Q: The target is a bacterial CSD domain-containing protein: MARGRVKRFDEKKGYGFIEWEGGGPDVFVHYSDIVGEGYRSLSPGDEVEFDLAEGEKGPKALNVRKINSEE
The starting binder is an antibody Fv, numbered sequentially along each chain: VH: QVQLQESGPGLVKPSQTLSLTCSFSGFPLNVYTLAVGWIRQPSGKGLEWLAYITHDDETGYNPSLKSRLTISKDTSKNQVSLKITSVTAADTAVYFCAREDQFVLDYWGQGTLVTVSS VL: DIQMTQSTSSLSASVGDRVTITCRASQRIRGFLAWYQQKPGKAVKLLIYYASNLESGVPSRFSGSGSGTDYTLTISSLQQEDFATYFCQQSYTDPLTFGQGTKLEIK

Backbone model:
Amino acid sequence: MARGRVKRFDEKKGYGFIEWEGGGPDVFVHYSDIVGEGYRSLSPGDEVEFDLAEGEKGPKALNVRKINSEE
Amino acid sequence: QVQLQESGPGLVKPSQTLSLTCSFSGFPLNVYTLAVGWIRQPSGKGLEWLAYITHDDETGYNPSLKSRLTISKDTSKNQVSLKITSVTAADTAVYFCAREDQFVLDYWGQGTLVTVSS
Amino acid sequence: DIQMTQSTSSLSASVGDRVTITCRASQRIRGFLAWYQQKPGKAVKLLIYYASNLESGVPSRFSGSGSGTDYTLTISSLQQEDFATYFCQQSYTDPLTFGQGTKLEIK
């Protein structure tokens, strides 16, 4: 389970990037890989947990979950 | 092999509607990370982004052009179209279409010149 | 809107020279920066994406660097086919915006 902070998320296109806490390349996220109650969207600065996987253009995030985002 | 090609009228009179078509091949516009967009370049000036459209008809427009722009697609023909209403001499430019993948304009057409003149 | 500034509009260099072209954003763009090559009568060509990633098929003499608001494109050993106009573009937020371009002329 990796952690990071949302760098950008485009609500119209339904995807964005997470700045990974481990210091590697930014991690791609699609709205369909966001889990949990309610929102399938992210905001810049949201802290998230996710499973790190490999995609075609680099790392991607699966099972993305906001951490205390309502604070 | 990804390719895009613009076509347009060449010459348009002021106040009329400019219609442009982007025909593309080598990819279907059915992948959620893909969009097709339009960029223009007036002679001797910089590039100006105009609009995009995604596979599911989500669109975005440059707010500086207000509501003069309409982008649309015909998926069966692999075509994306742009209309610009009420044109003036300021709309004279080379018009490019380009593919966007994950926020990157990775393939562009050669551009087509449109001149707005009486 | 984020304004992109290329302070040099024209630059002359010789084959074999190391050339650096700079681009500055009016606010932080977090590495969402691309470099393009434009030649008359040809499609615009992507060189560098996400600030430093070399696009497939682009010669390794091209490289990108930078962060925050300041970004550079470097050509390590200029070739005759490299004379063109180069421009940067941010994709951090809509509307996408471009630098004015730097025309590279070979002596």
What does the site look like?

A: It spans target strand residues K7, R8, D10, Y15, G16, F17, E19, F28 and H30, loop residues K12, K13, D26, E56 and K57, and helical Y31. All structures and binding effects here are computed predictions, not laboratory measurements.

Q: What happens to binding with heavy-chain Y32→P + E58→V?

A: It probably stays level, so the starting design remains the baseline. In CDR-H1, proline keeps the tyrosine's contact with target H30 but loses F28. In CDR-H2, valine rests against target K12, which glutamate only grazed. The effects may cancel, or both may be small.

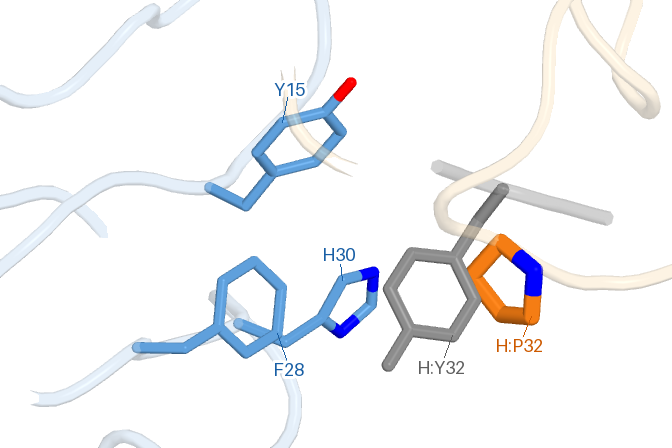
Heavy-chain Y32→P near target Y15, F28 and H30, with the old side chain gray, the new one orange and target residues blue. Only one of the repeated predictions is pictured each time, with dashes for its possible hydrogen bonds; the text goes by what most predictions agree on, which may be fewer bonds.

Q: Does heavy-chain E58→Q + F103→N leave affinity intact?

A: No, predicted affinity drops sharply. F103 in CDR-H3 lay against target R8, D10, Y15, G16 and F17, while E58 hardly reached target K12. The mutant cannot be placed reliably. Losing the aromatic ring is the likelier cause, though neither mutation is isolated.

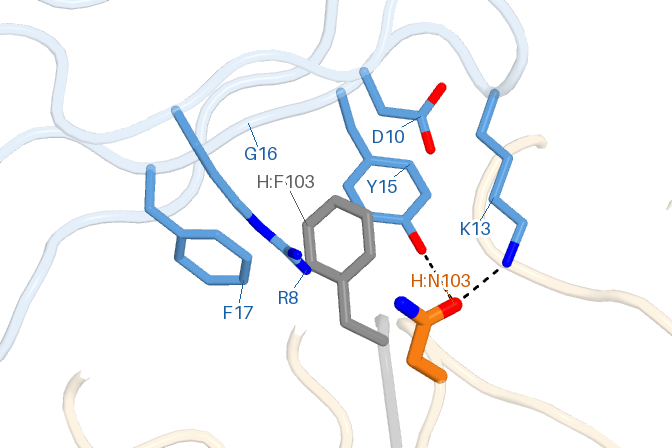
Heavy-chain F103→N with target R8, D10, K13, Y15, G16 and F17.

Q: True or false: heavy-chain Y32→L makes a weaker binder.

A: False; modelled binding barely shifts, and the baseline stands. Leucine keeps target H30 and loses F28, while heavy-chain F103 picks up target K13. A ring seems dispensable at position 32.

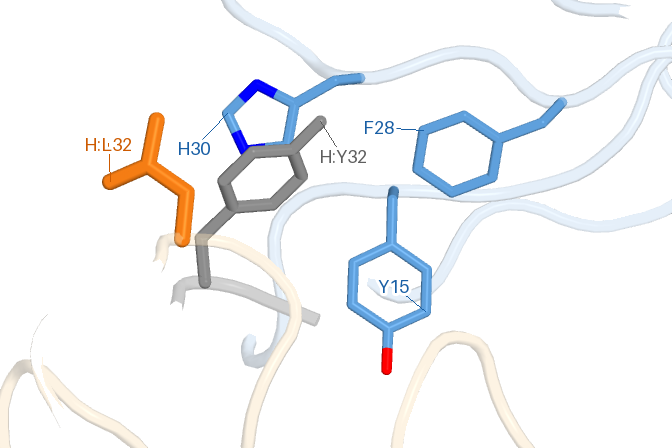
Heavy-chain Y32→L with target Y15, F28 and H30.

Q: Is the heavy-chain Y52→L + G60→K mutant a weaker or stronger partner?

A: Neither, by prediction, so it is not kept. In CDR-H2, leucine gives up most of the tyrosine's contact with target K13. Lysine, where glycine only brushed target K12, lies along that residue and forms a salt bridge with D10. Heavy-chain F103 also gains target K13, so gains may be masking a loss.

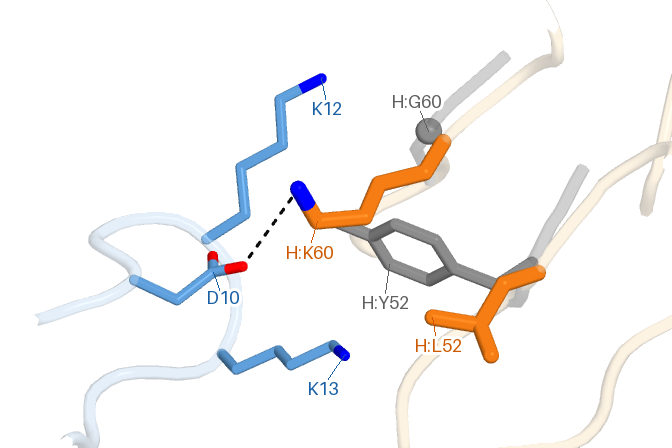
Heavy-chain Y52→L + G60→K with target D10, K12 and K13.

Q: Is the heavy-chain E58→K mutant a stronger binder?

A: Yes, it is predicted to be stronger and becomes the baseline. Lysine packs against target K12, which glutamate scarcely met. Both lysines are positive, so the benefit may come from contact between their hydrocarbon stems.

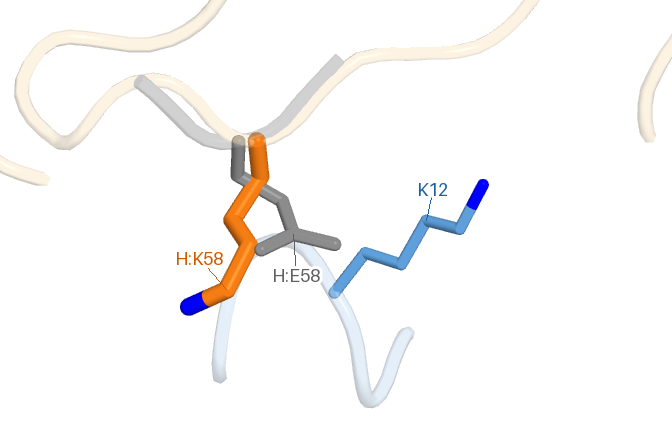
Heavy-chain E58→K with target K12.

Q: What happens when the binder carries light-chain F32→L?

A: Binding is expected to deteriorate. This CDR-L1 ring touched target K7, R8 and F17, whereas the smaller leucine reaches only F17. The salt bridge from heavy-chain D101 to target K57 also disappears.

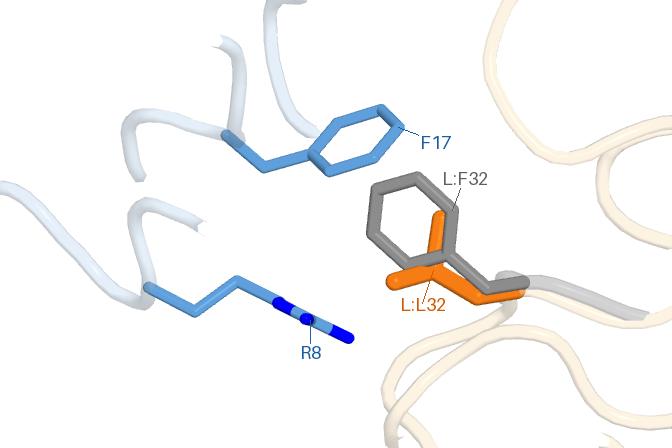
Light-chain F32→L with target R8 and F17, the old binder laid onto the new pose.

Q: Does heavy-chain D101→L preserve affinity?

A: No, computed affinity drops. Leucine in CDR-H3 touches target K57 but cannot replace the aspartate's salt bridge, suggesting that charge matters here. Heavy-chain T33 also loses its backbone hydrogen bond to target Y15.

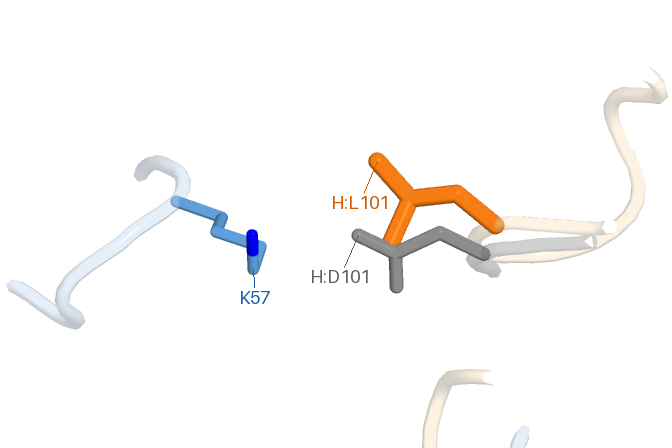
Heavy-chain D101→L with target K57.

Q: True or false: heavy-chain Y52→E weakens binding.

A: True, according to the prediction. Tyrosine's packing against target K13 gives way to salt bridges with K12 and K13. Light-chain D94 also pairs with target K12 and heavy-chain F103 reaches K13, but heavy-chain T59 loses its backbone hydrogen bond to K12. The new charge pairs apparently do not repay the lost packing and bond.

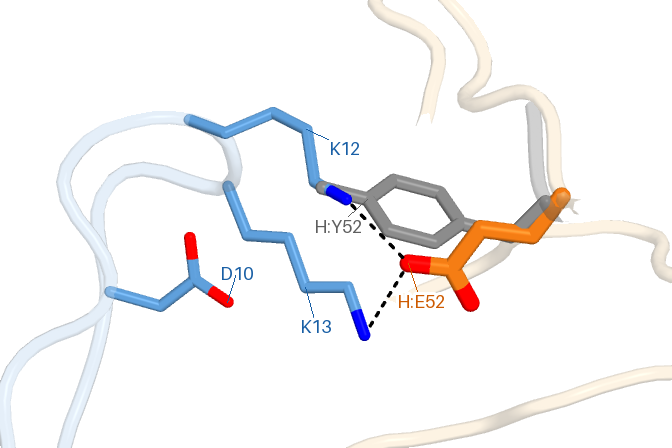
Heavy-chain Y52→E with target D10, K12 and K13.

Q: Is heavy-chain T33→S + A35→Q a weaker or stronger partner?

A: Stronger, the prediction says, and both mutations join the baseline. In CDR-H1, threonine touched target F28 and made a backbone hydrogen bond to Y15; serine simply rests against Y15. Alanine had no steady contact, but the longer glutamine reaches target K13 and Y15 and hydrogen-bonds to Y15.

Elsewhere, heavy-chain F103 gains target K13 and a backbone hydrogen bond to Y15, heavy-chain D106 forms a salt bridge with target K57, and heavy-chain Y32 leaves target F28. Neither mutation can be credited alone.

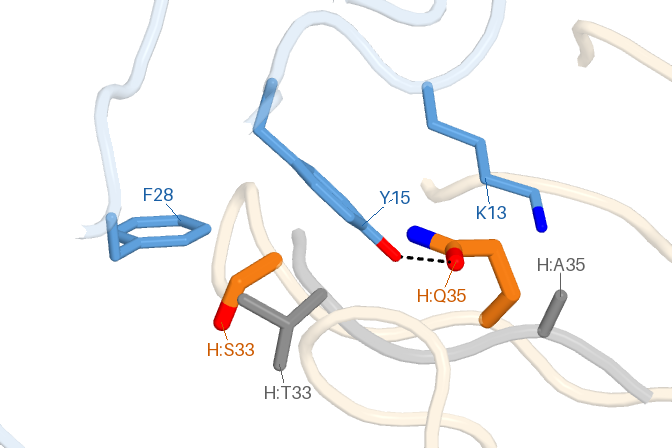
Heavy-chain T33→S + A35→Q with target K13, Y15 and F28.

Q: Is the light-chain F32→E mutant a stronger binder?

A: Yes, stronger as modelled, and it becomes the baseline. Glutamate keeps the ring's contacts with target K7, R8 and F17 and adds salt bridges to K7 and R8, plausibly satisfying both shape and charge. Light-chain Y92 also gains packing against target R8.

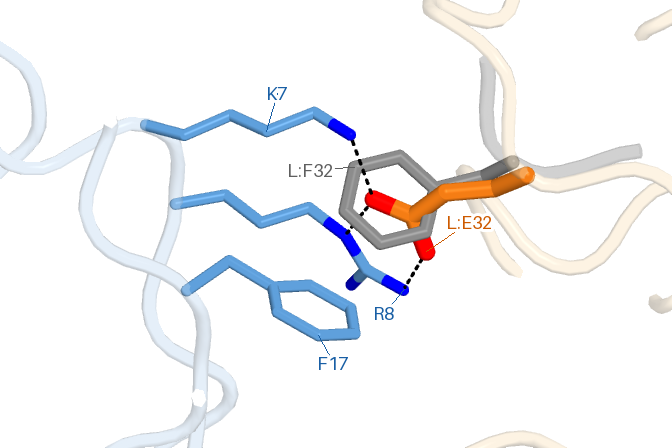
Light-chain F32→E with target K7, R8 and F17.

Q: What happens with light-chain E32→Y?

A: Predicted binding deteriorates greatly. Tyrosine still touches target K7, R8 and F17, but the salt bridges vanish, as does light-chain Y92's packing against R8. That points to the negative charge as glutamate's advantage.

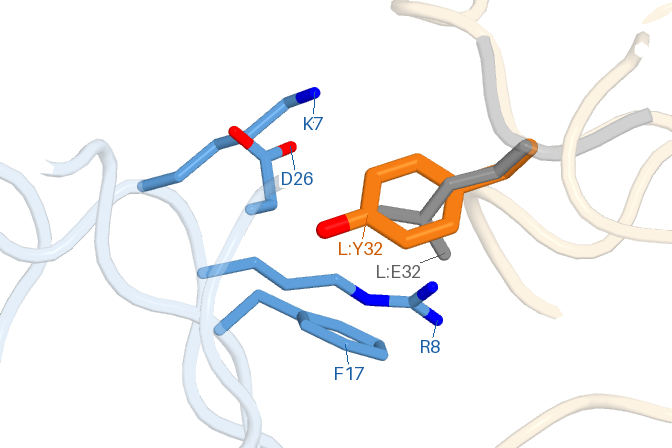
Light-chain E32→Y with target K7, R8, F17 and D26.

Q: Does heavy-chain S33→A leave affinity intact?

A: No, it is predicted to fall steeply. Alanine touches target Y15 as serine did, while heavy-chain Q102 loses packing against target K57 and heavy-chain D106 gains it. The hydroxyl may matter, but the contacts do not explain so large a loss.

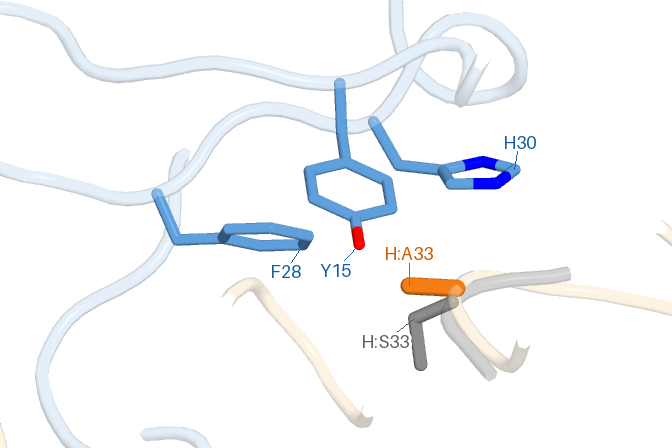
Heavy-chain S33→A with target Y15, F28 and H30.

Q: True or false: heavy-chain V104→Q makes a weaker binder.

A: True, it is computed to be much weaker. Valine in CDR-H3 sat against target K57, while glutamine finds no lasting contact. Light-chain Y92 also loses its packing against target R8. A compact nonpolar group may suit the lysine's stem better.

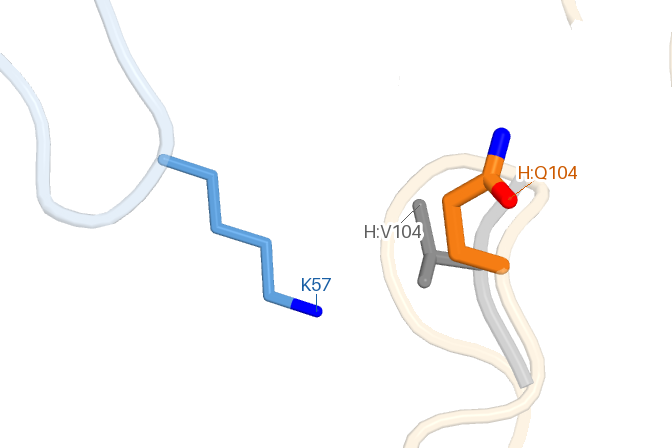
Heavy-chain V104→Q with target K57.

Q: Is the light-chain Y49→E mutant a weaker or stronger partner?

A: Far weaker, by prediction. This framework tyrosine leaned on target K57. An acid might seem a natural partner for lysine, but the mutant has no dependable pose, hinting that the ring's packing matters more.

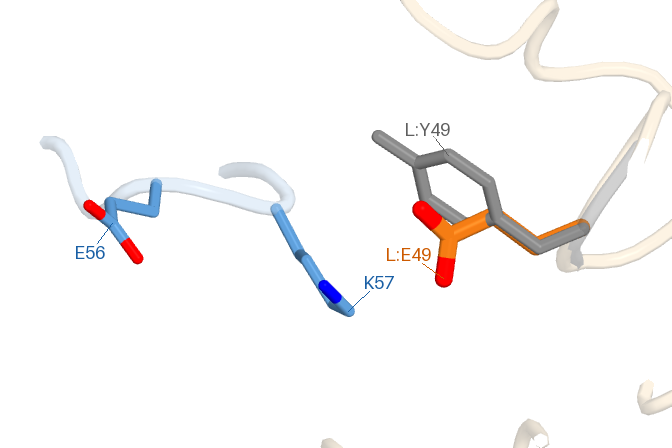
Light-chain Y49→E with target E56 and K57, the mutant laid onto the baseline's pose.

Q: Is the light-chain Y92→E mutant a stronger binder?

A: No, it is expected to be weaker. This CDR-L3 position keeps its backbone hydrogen bond to target R8, but loses the ring's packing against K7 and R8 and gains no salt bridge in return.

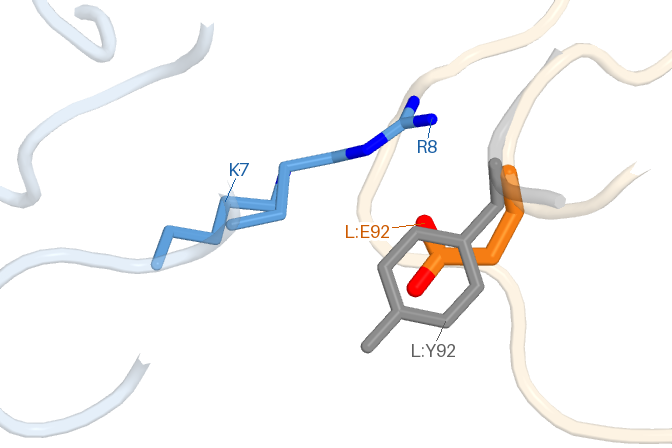
Light-chain Y92→E with target K7 and R8.

Q: What happens with heavy-chain Y52→L + light-chain E32→A?

A: Modelled binding deteriorates severely, and no reliable pose emerges. The tyrosine touched target K13, and the glutamate met K7, R8 and F17. Losing the salt bridges to K7 and R8 plausibly hurts, but the two mutations' shares cannot be separated.

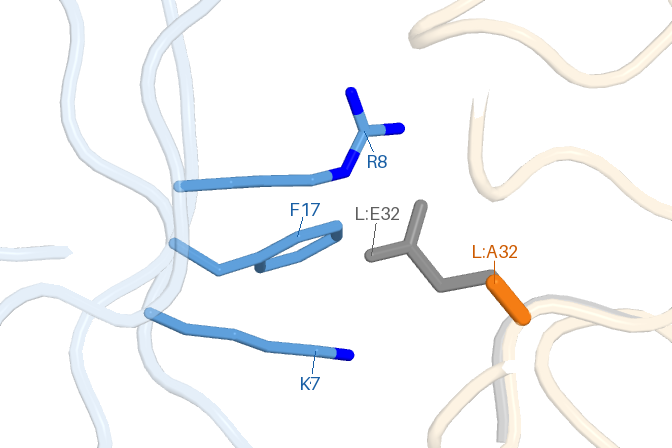
Light-chain E32→A with target K7, R8 and F17, the mutant laid onto the baseline's pose.

Q: Does heavy-chain Y52→G preserve affinity?

A: No, predicted affinity drops sharply, and the pose is uncertain. Glycine has no side chain to replace the tyrosine against target K13, and it may also loosen CDR-H2.

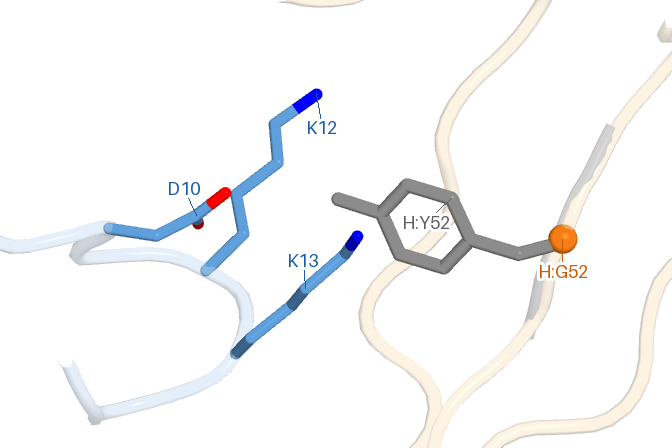
Heavy-chain Y52→G with target D10, K12 and K13, the mutant laid onto the baseline's pose.

Q: Which design comes out best?

A: The one carrying heavy-chain T33→S + A35→Q + E58→K and light-chain F32→E. It has a confidently modelled interface and is predicted to bind far better than the start: VH: QVQLQESGPGLVKPSQTLSLTCSFSGFPLNVYSLQVGWIRQPSGKGLEWLAYITHDDKTGYNPSLKSRLTISKDTSKNQVSLKITSVTAADTAVYFCAREDQFVLDYWGQGTLVTVSS VL: DIQMTQSTSSLSASVGDRVTITCRASQRIRGELAWYQQKPGKAVKLLIYYASNLESGVPSRFSGSGSGTDYTLTISSLQQEDFATYFCQQSYTDPLTFGQGTKLEIK

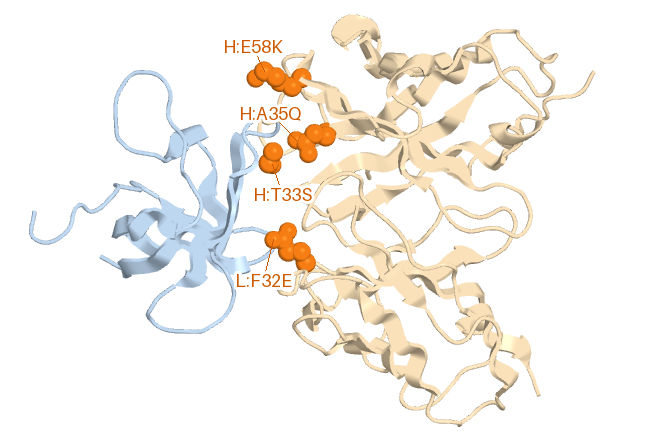
The final complex, with the target pale blue, the binder pale orange and side chains that differ from the start as orange spheres.

Q: What does this target want from a binder?

A: The predictions favor an aromatic heavy-chain F103 against the target surface around Y15 and F17, with the polar pair of heavy-chain S33 and Q35 beside Y15. They also favor giving the target's basic residues both acids and packing partners. Target K7 and R8 take light-chain E32 and Y92. Target K13 takes heavy-chain E100 and Y52. Target K57 takes heavy-chain D101, D106 and V104, plus light-chain Y49. At target K12, they favor packing from heavy-chain K58 alongside T59's backbone hydrogen bond.

Heavy-chain position 32 appears tolerant. The predictions argue against removing the acids at light-chain 32 and heavy-chain 101, dropping the hydroxyl at heavy-chain 33, or putting glutamine at heavy-chain 104. They also disfavor trading the packing tyrosines for glutamate, even beside a positive charge.